Interviewer: The target is a transposase IS30-like HTH domain-containing protein from Alphaproteobacteria.

Target sequence: MAARLGADERREVLDLASEGRSDIEIARRIGCSRQTVARVRQRAVASDRTSKGRIIQARVTPEEADAFAAMVDEAGTTTSEMLRRMIRLSAGVADFRAKELEELGRTSRELNAMARNLVQILRLGHAGKLRWNARDAALVERLSVRTEEVARAVQALRAASMRGAFVRTELVGATLGDGGERAKEVGANG

Starting minibinder: MARFDRMLERMKELNARLREASGEERSELIEELAEATEDFEAFVEELEDSPDSPEFFEFLYGA

A model of the two together, with the target as the first chain:
Amino acid sequence: MAARLGADERREVLDLASEGRSDIEIARRIGCSRQTVARVRQRAVASDRTSKGRIIQARVTPEEADAFAAMVDEAGTTTSEMLRRMIRLSAGVADFRAKELEELGRTSRELNAMARNLVQILRLGHAGKLRWNARDAALVERLSVRTEEVARAVQALRAASMRGAFVRTELVGATLGDGGERAKEVGANG
Amino acid sequence: MARFDRMLERMKELNARLREASGEERSELIEELAEATEDFEAFVEELEDSPDSPEFFEFLYGA
């Protein structure tokens, strides 16, 4: 290919796909062919093909097997490729969320520690009729700021999770579109 | 309303009331806030341990 997409452009393709945009629209925005967009999506699913592969196996019920076979047939792909796409989508959703979930955990623990410190101050002061000083008021203000940080961390986690969900939806949709295009010759690239 | 929204809103409400409180009300609010933050942290720890659970899905997608 004469024009390869750089890392930033590939990331933008996947971001736009997570928003639910079509390959045609993405291609227009990036300035590449629709086939290039489809290739970027497919490679994100199949990215470890150059290293030694491992086999994963599971028993399924006959009903599960039939439903999966029908999905594979409709997509015009192979059982192996469909399963590989599903595994990557699941791992991608987890990867999209890991940093944001870690941040939410950190901020919630810090908020709890601050609240416990206030309880200790209260108990050492006795009587419930403590005079409220500037230091105590500053602690309450910091609690309020920290609560807002937790709220933002929740929103960041939700945004990251929505991005992952769109990638999963587009992967299924792209598979169905590819399956309807041609079941003959070139689909056997594998 | 999603469970996480209720817990977060409770913490925000307690903080707002705490700013204006004095005496016994302040003491009660500090105890309530400490309990609310502990409950929220415990919930977040469950999500960190089981990110594929139905509770995590409800937390993220809300309704």

Designer: All structures and effects here come from computer predictions, and none is confirmed by experiment.

Interviewer: The first round is E38L, in the binder's second helix. What happens?

Designer: Predicted affinity is essentially unchanged. Glutamate and leucine both only graze the target's Asn112, which suggests a peripheral position. The binder's Leu33 gains packing against the target's Leu143, but the starting design remains the template.

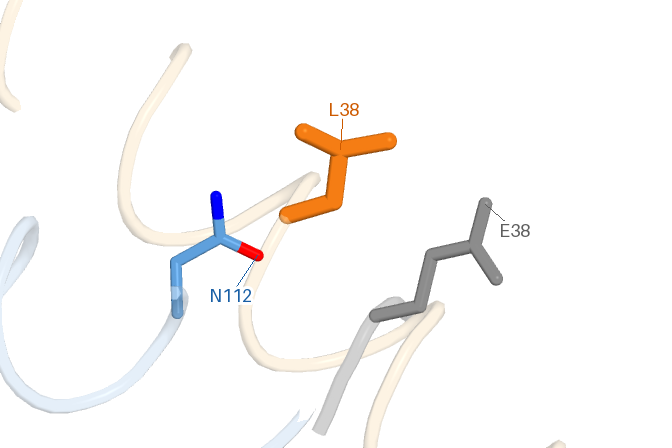
E38L beside Asn112, with the old side chain in gray, the new one in orange and target residues in blue. In every panel, a dashed line is a polar contact in that particular model; some don't hold up in repeat predictions, and the text doesn't count them.

Interviewer: What about D5I/V44T?

Designer: The pair is predicted to impair binding severely, leaving no reliable placement for the binder. In the template, Asp5 forms a salt bridge with the target's Arg158, and Val44 rests on its Leu104. Isoleucine cannot pair with a charge, and threonine brings a hydroxyl to a nonpolar contact, so either could be responsible.

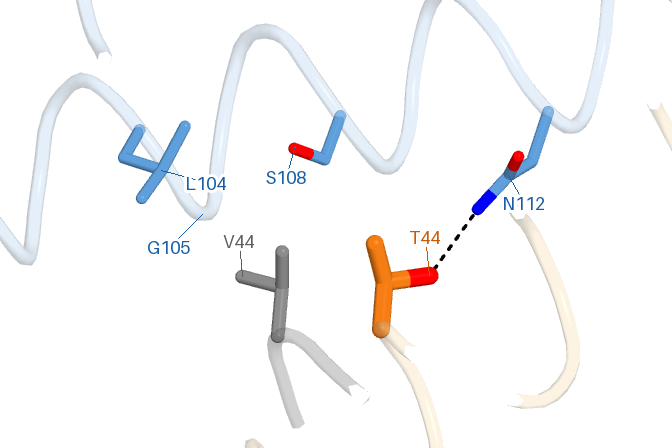
V44T with the target's Leu104, Gly105, Ser108 and Asn112.

Interviewer: And L8N, in the first helix?

Designer: A large predicted loss, again without a dependable pose. Leu8 packs against the target's Ala151. This mutation stands alone, so the position clearly matters, probably because a polar amide is costly to bury there.

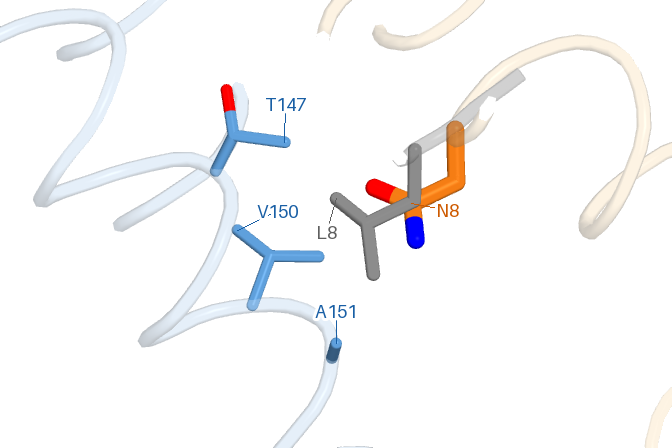
L8N with the target's Thr147, Val150 and Ala151.

Interviewer: How does R19W/R26D/S27L/A34F fare?

Designer: Predicted affinity falls, and the binder's placement becomes uncertain. Arg19 gives up its salt bridge with the target's Glu141. In the template, Arg26 and Ser27 lie against the target's Trp132 and Leu122, while Ala34 sits near its Ala115, where a ring might not fit. The causes cannot be separated.

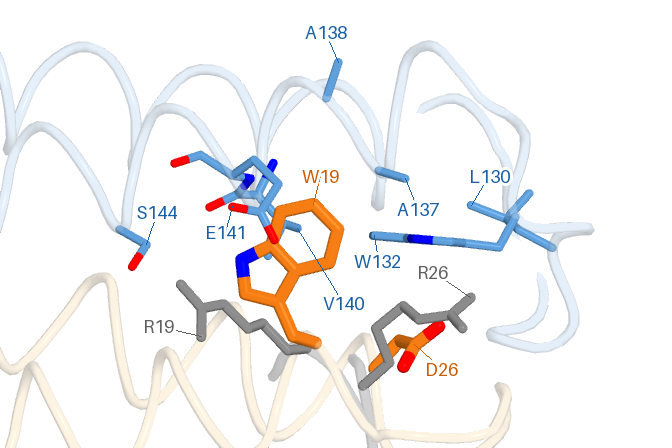
R19W and R26D, overlaid on the earlier pose, near the target's Trp132, Val140 and Glu141.

Interviewer: What does L33I do?

Designer: It is predicted to improve binding and becomes the template. Leu33 only brushes the target's Leu143, and isoleucine brushes Ala115 too. Farther away, the binder's Pro51 gains contact with the target's Leu101. These modest differences do not clearly explain the result.

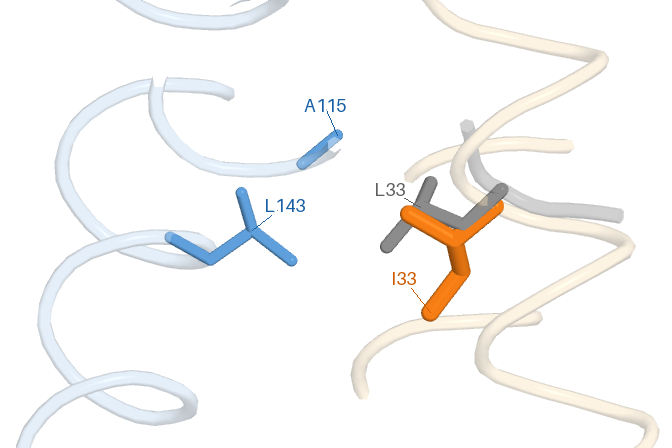
L33I with the target's Ala115 and Leu143.

Interviewer: Next is E31M/I33L/E38R/E48K.

Designer: Predicted affinity rises, and this becomes the template. Glu31 hardly reaches the target's Leu122, whereas methionine packs on both Val119 and Leu122, a plausible match for that hydrophobic patch. The restored Leu33 now packs on the target's Leu143, and Arg38 stays peripheral.

Lys48 keeps contact with the target's Leu101 and trades a salt bridge with Arg109 for one with Glu102. That leaves it near Arg109's like charge, but the binder's Glu45 now pairs with that arginine. Some nearby contacts disappear, including Pro51's, and no single mutation can take the credit.

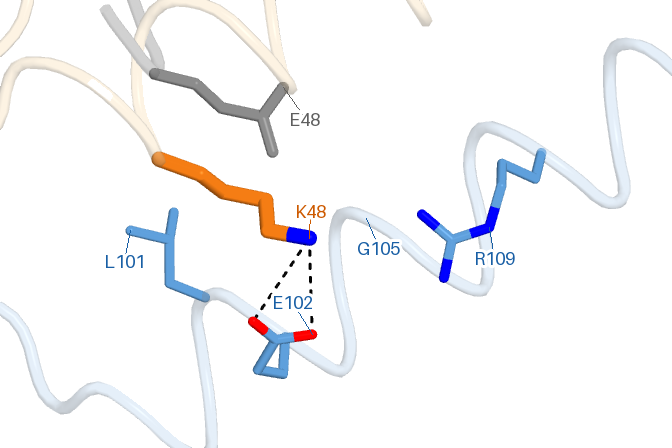
E48K with the target's Leu101, Glu102, Gly105 and Arg109.

Interviewer: What follows from R19L/L33N/T37W/F59Q?

Designer: A large predicted loss, with a shifted pose. Leu19 cannot keep the salt bridge to the target's Glu141, and Asn33 scarcely meets its Leu143. Gln59 loses phenylalanine's packing on the target's Phe96, Leu104 and Val154. Trp37 touches more of the target than threonine does but drops the hydrogen bond to Asn112, so extra contact at one position is no guarantee.

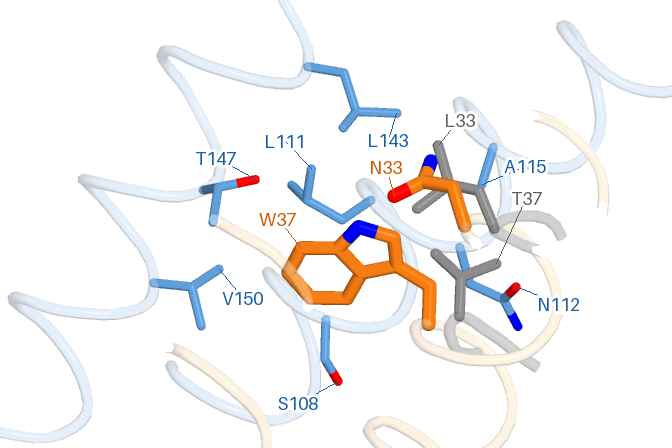
T37W and L33N with target residues including Leu111, Asn112, Ala115 and Leu143.

Interviewer: And F4Y/L8V/M11K/Y61K?

Designer: Predicted affinity falls steeply, and no trustworthy pose emerges. In the template, Phe4 and Leu8 cover the target's Leu104, Val150, Ala151 and Val154, a nonpolar surface that an added hydroxyl or a shorter side chain may suit poorly. The lysines also put charges where Met11 approaches the target's Thr147 and Tyr61 meets its Met162.

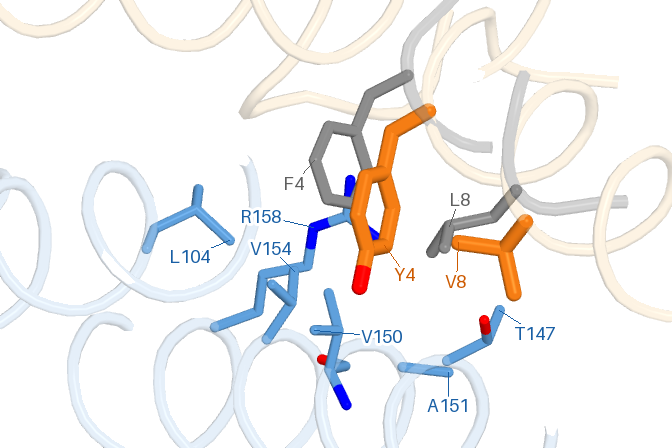
F4Y and L8V, overlaid on the earlier pose, near the target's Leu104, Val150, Ala151 and Val154.

Interviewer: What about E41P/L47A, both in the second helix?

Designer: They are predicted to impair binding greatly, and the pose moves. Pro41 still touches the target's Ser108 and Arg109 but loses glutamate's hydrogen bond to Asn112. Proline also lacks a backbone amide hydrogen and may distort the helix. Ala47 packs on the target's Leu101, which leucine only skims, so proline is the likelier, though unproven, cause.

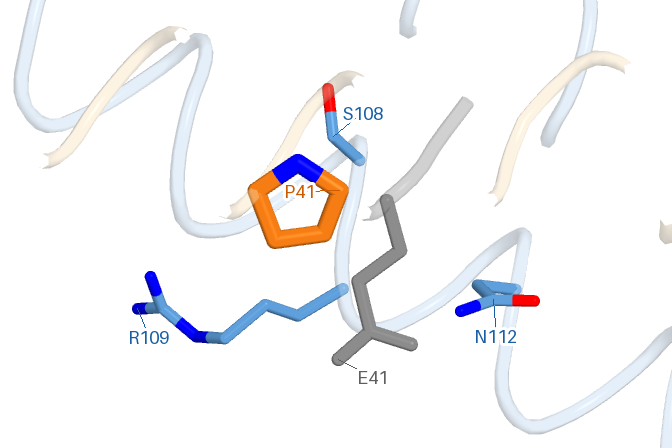
E41P with the target's Ser108, Arg109 and Asn112.

Interviewer: How does L8F/N15D/F40Y/K48R turn out?

Designer: Predicted affinity drops sharply as the binder shifts. Phe8 trades the target's Ala151 for Thr147, and Tyr40 keeps Val150 but loses Ser108 and Leu111. Asp15 loses asparagine's hydrogen bond to the target's Thr147, and neither it nor Arg48 holds a stable contact. Larger side chains at binder positions 8 and 40 may disturb the fit.

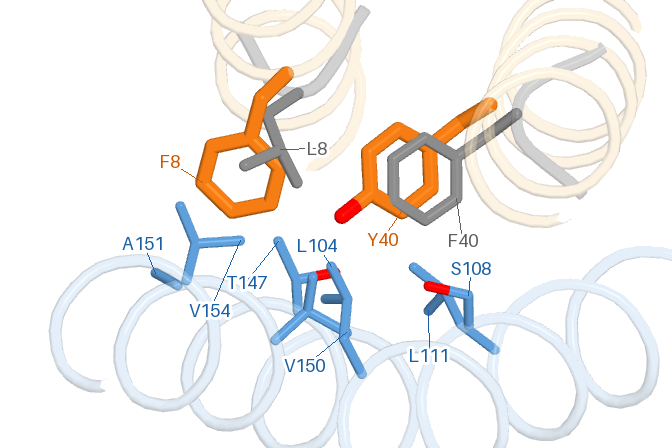
F40Y and L8F with target residues including Ser108, Leu111, Thr147 and Val150.

Interviewer: And N15L/L60K?

Designer: A predicted gain, making this the template. Leu15 gives up the hydrogen bond to the target's Thr147, keeps Ser144 and adds packing on Leu143. Lys60 stays against the target's Phe96 but leaves Ser161. The binder's Met11 and Phe56 also settle onto the target's Thr147 and Leu101, respectively. Better hydrophobic coverage plausibly outweighs the lost bond, although neither mutation is isolated.

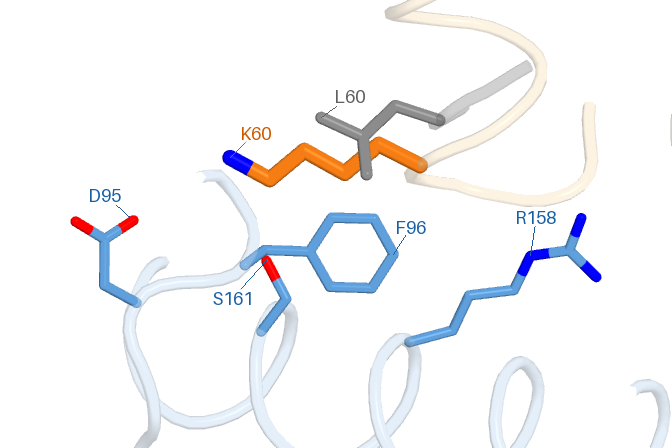
L60K with the target's Asp95, Phe96, Arg158 and Ser161.

Interviewer: What does F4V/L8S/F40Y/V44L do?

Designer: It is predicted to impair binding heavily, and the pose changes. Val4 loses the target's Leu104, Ser8 barely reaches its Ala151, and Tyr40 moves from its Ser108 and Leu111 to Val150. Leu44, though larger than valine, only grazes the target's Leu104 and Ser108. Shape seems to matter here as well as hydrophobicity.

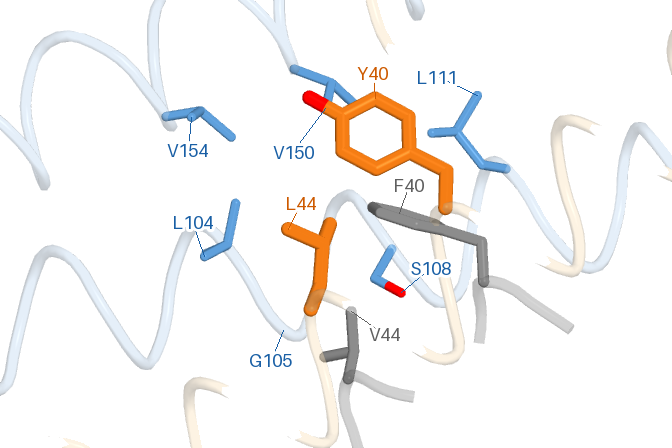
V44L and F40Y with target residues including Leu104, Ser108, Leu111 and Val150.

Interviewer: What about L8E/I30K?

Designer: A large predicted loss, with no credible pose. In the template, Leu8 lies on the target's Val150 and Ala151, and Ile30 nestles among its Leu118, Val119, Leu122 and Trp132. Both mutations put a charge against nonpolar groups, which probably offer little in return for stripping away its water.

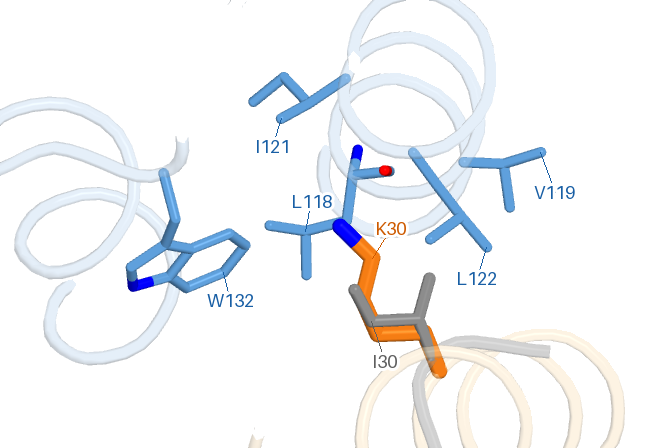
I30K, overlaid on the earlier pose, with the target's Leu118, Val119, Ile121, Leu122 and Trp132.

Interviewer: And F56I, in the third helix?

Designer: Predicted affinity falls a long way. Phe56 packs on the target's Leu101, while isoleucine finds no lasting contact. The pose shifts, and the binder's Phe59 loses the target's Phe96. The ring may supply needed reach or help hold this helix in place.

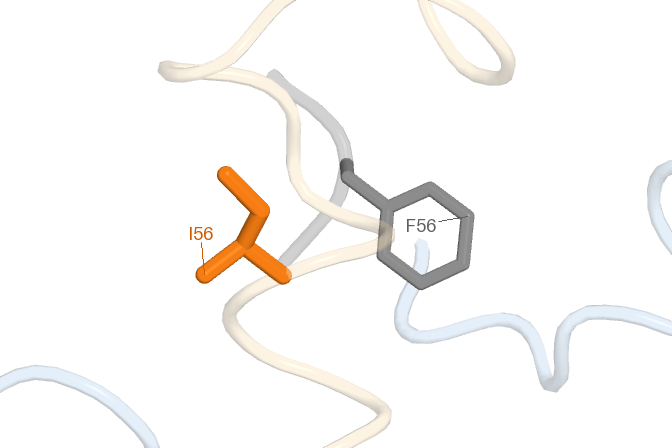
F56I, with the old binder overlaid on the new pose and no target residue near enough to draw.

Interviewer: How does F4L/R26A/E45D/Y61F fare?

Designer: The predicted loss is large, and the binder repositions. Leu4 exchanges the target's Leu104 for Phe96, and Ala26 largely lets go of its Trp132. Asp45 loses the salt bridge to the target's Arg109, perhaps because it is shorter than glutamate, and Phe61 loses tyrosine's contact with Met162. Even conservative swaps may add up.

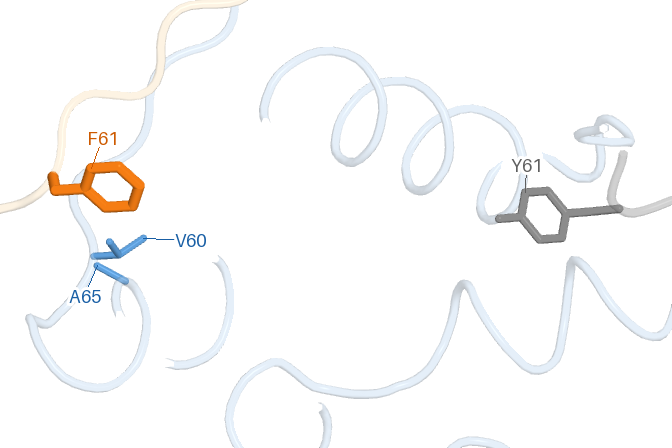
Y61F, with the old binder overlaid on the new pose, near the target's Val60 and Ala65.

Interviewer: Next is D5E/R26W/K48M/F59V.

Designer: This is predicted to impair binding substantially, with another shift in pose. Glu5 keeps the salt bridge to the target's Arg158, and Trp26 still meets its Trp132. Met48 retains the target's Leu101 but cannot pair with Glu102. Val59 loses phenylalanine's hydrophobic contacts and its backbone hydrogen bond to the target's Arg158, making it a leading suspect.

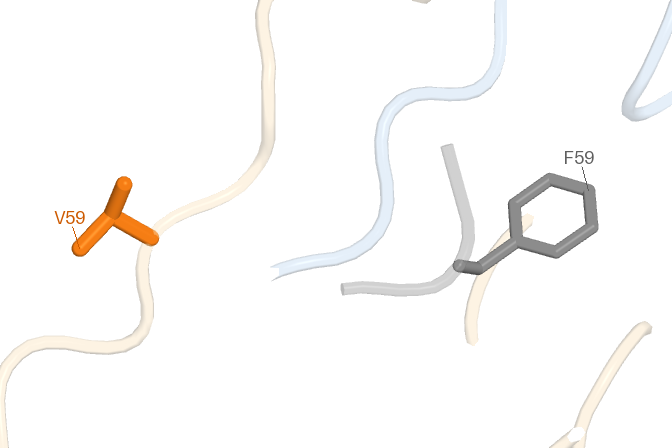
F59V, with the old binder overlaid on the new pose and no target residue within drawing range.

Interviewer: And D5R/K60F?

Designer: Predicted affinity falls markedly. Arg5 loses aspartate's salt bridge to the target's Arg158 and may be repelled by it. Phe60 leaves the target's Phe96 for Arg97, Leu157 and Ser161, while the binder's Phe59 loses the target's Phe96 and Leu104. Either the charge reversal or this rearrangement could be responsible.

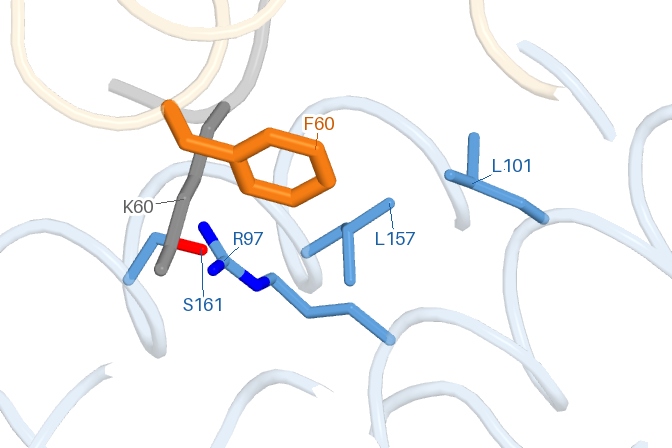
K60F, with the old binder overlaid on the new pose, near the target's Arg97, Leu101, Leu157 and Ser161.

Interviewer: Which design comes out best overall?

Designer: The template from round eleven, which differs from the start by N15L/E31M/E38R/E48K/L60K. Its interface is modelled with confidence, and its predicted affinity is far higher.

Final sequence: MARFDRMLERMKELLARLREASGEERSELIMELAEATRDFEAFVEELKDSPDSPEFFEFKYGA

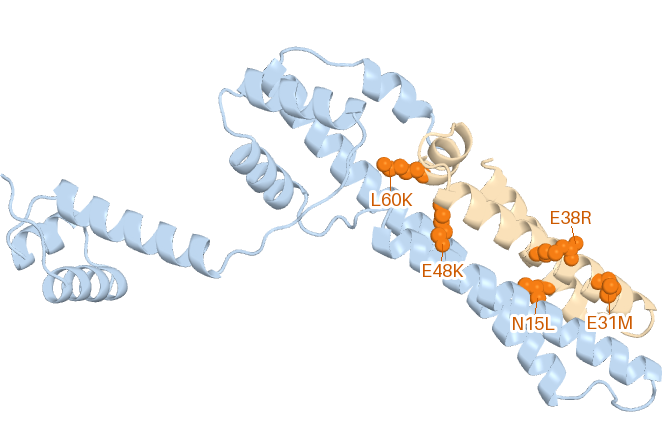
The final complex, with the target in pale blue, the binder in pale orange and side chains that differ from the start as orange spheres.

Interviewer: What does this target want from a binder?

Designer: The predictions favor well-fitted hydrophobic side chains along its helices. The clearest evidence is for binder Leu8, on the target's Val150 and Ala151, and binder Phe56, on its Leu101, since single mutations at each bring large predicted losses. Combined mutations also point to aromatic Phe4, Phe40 and Phe59 and compact Val44 over the target's Leu104, Leu111 and Val154, and to Ile30 beside its Trp132. Leu15 and Met31 extend this coverage to the target's Leu143 and Val119, though each arrives with other changes.

Around that core, the predictions favor complementary charges: binder Asp5, Arg19, Glu45 and Lys48 opposite the target's Arg158, Glu141, Arg109 and Glu102, respectively. Binder Thr37 and Glu41 supply hydrogen bonds to the target's Asn112, while position 38 appears tolerant. The predictions argue against polar or charged groups on the hydrophobic patches, resizing the core side chains, proline within the second helix and a positive charge facing the target's Arg158.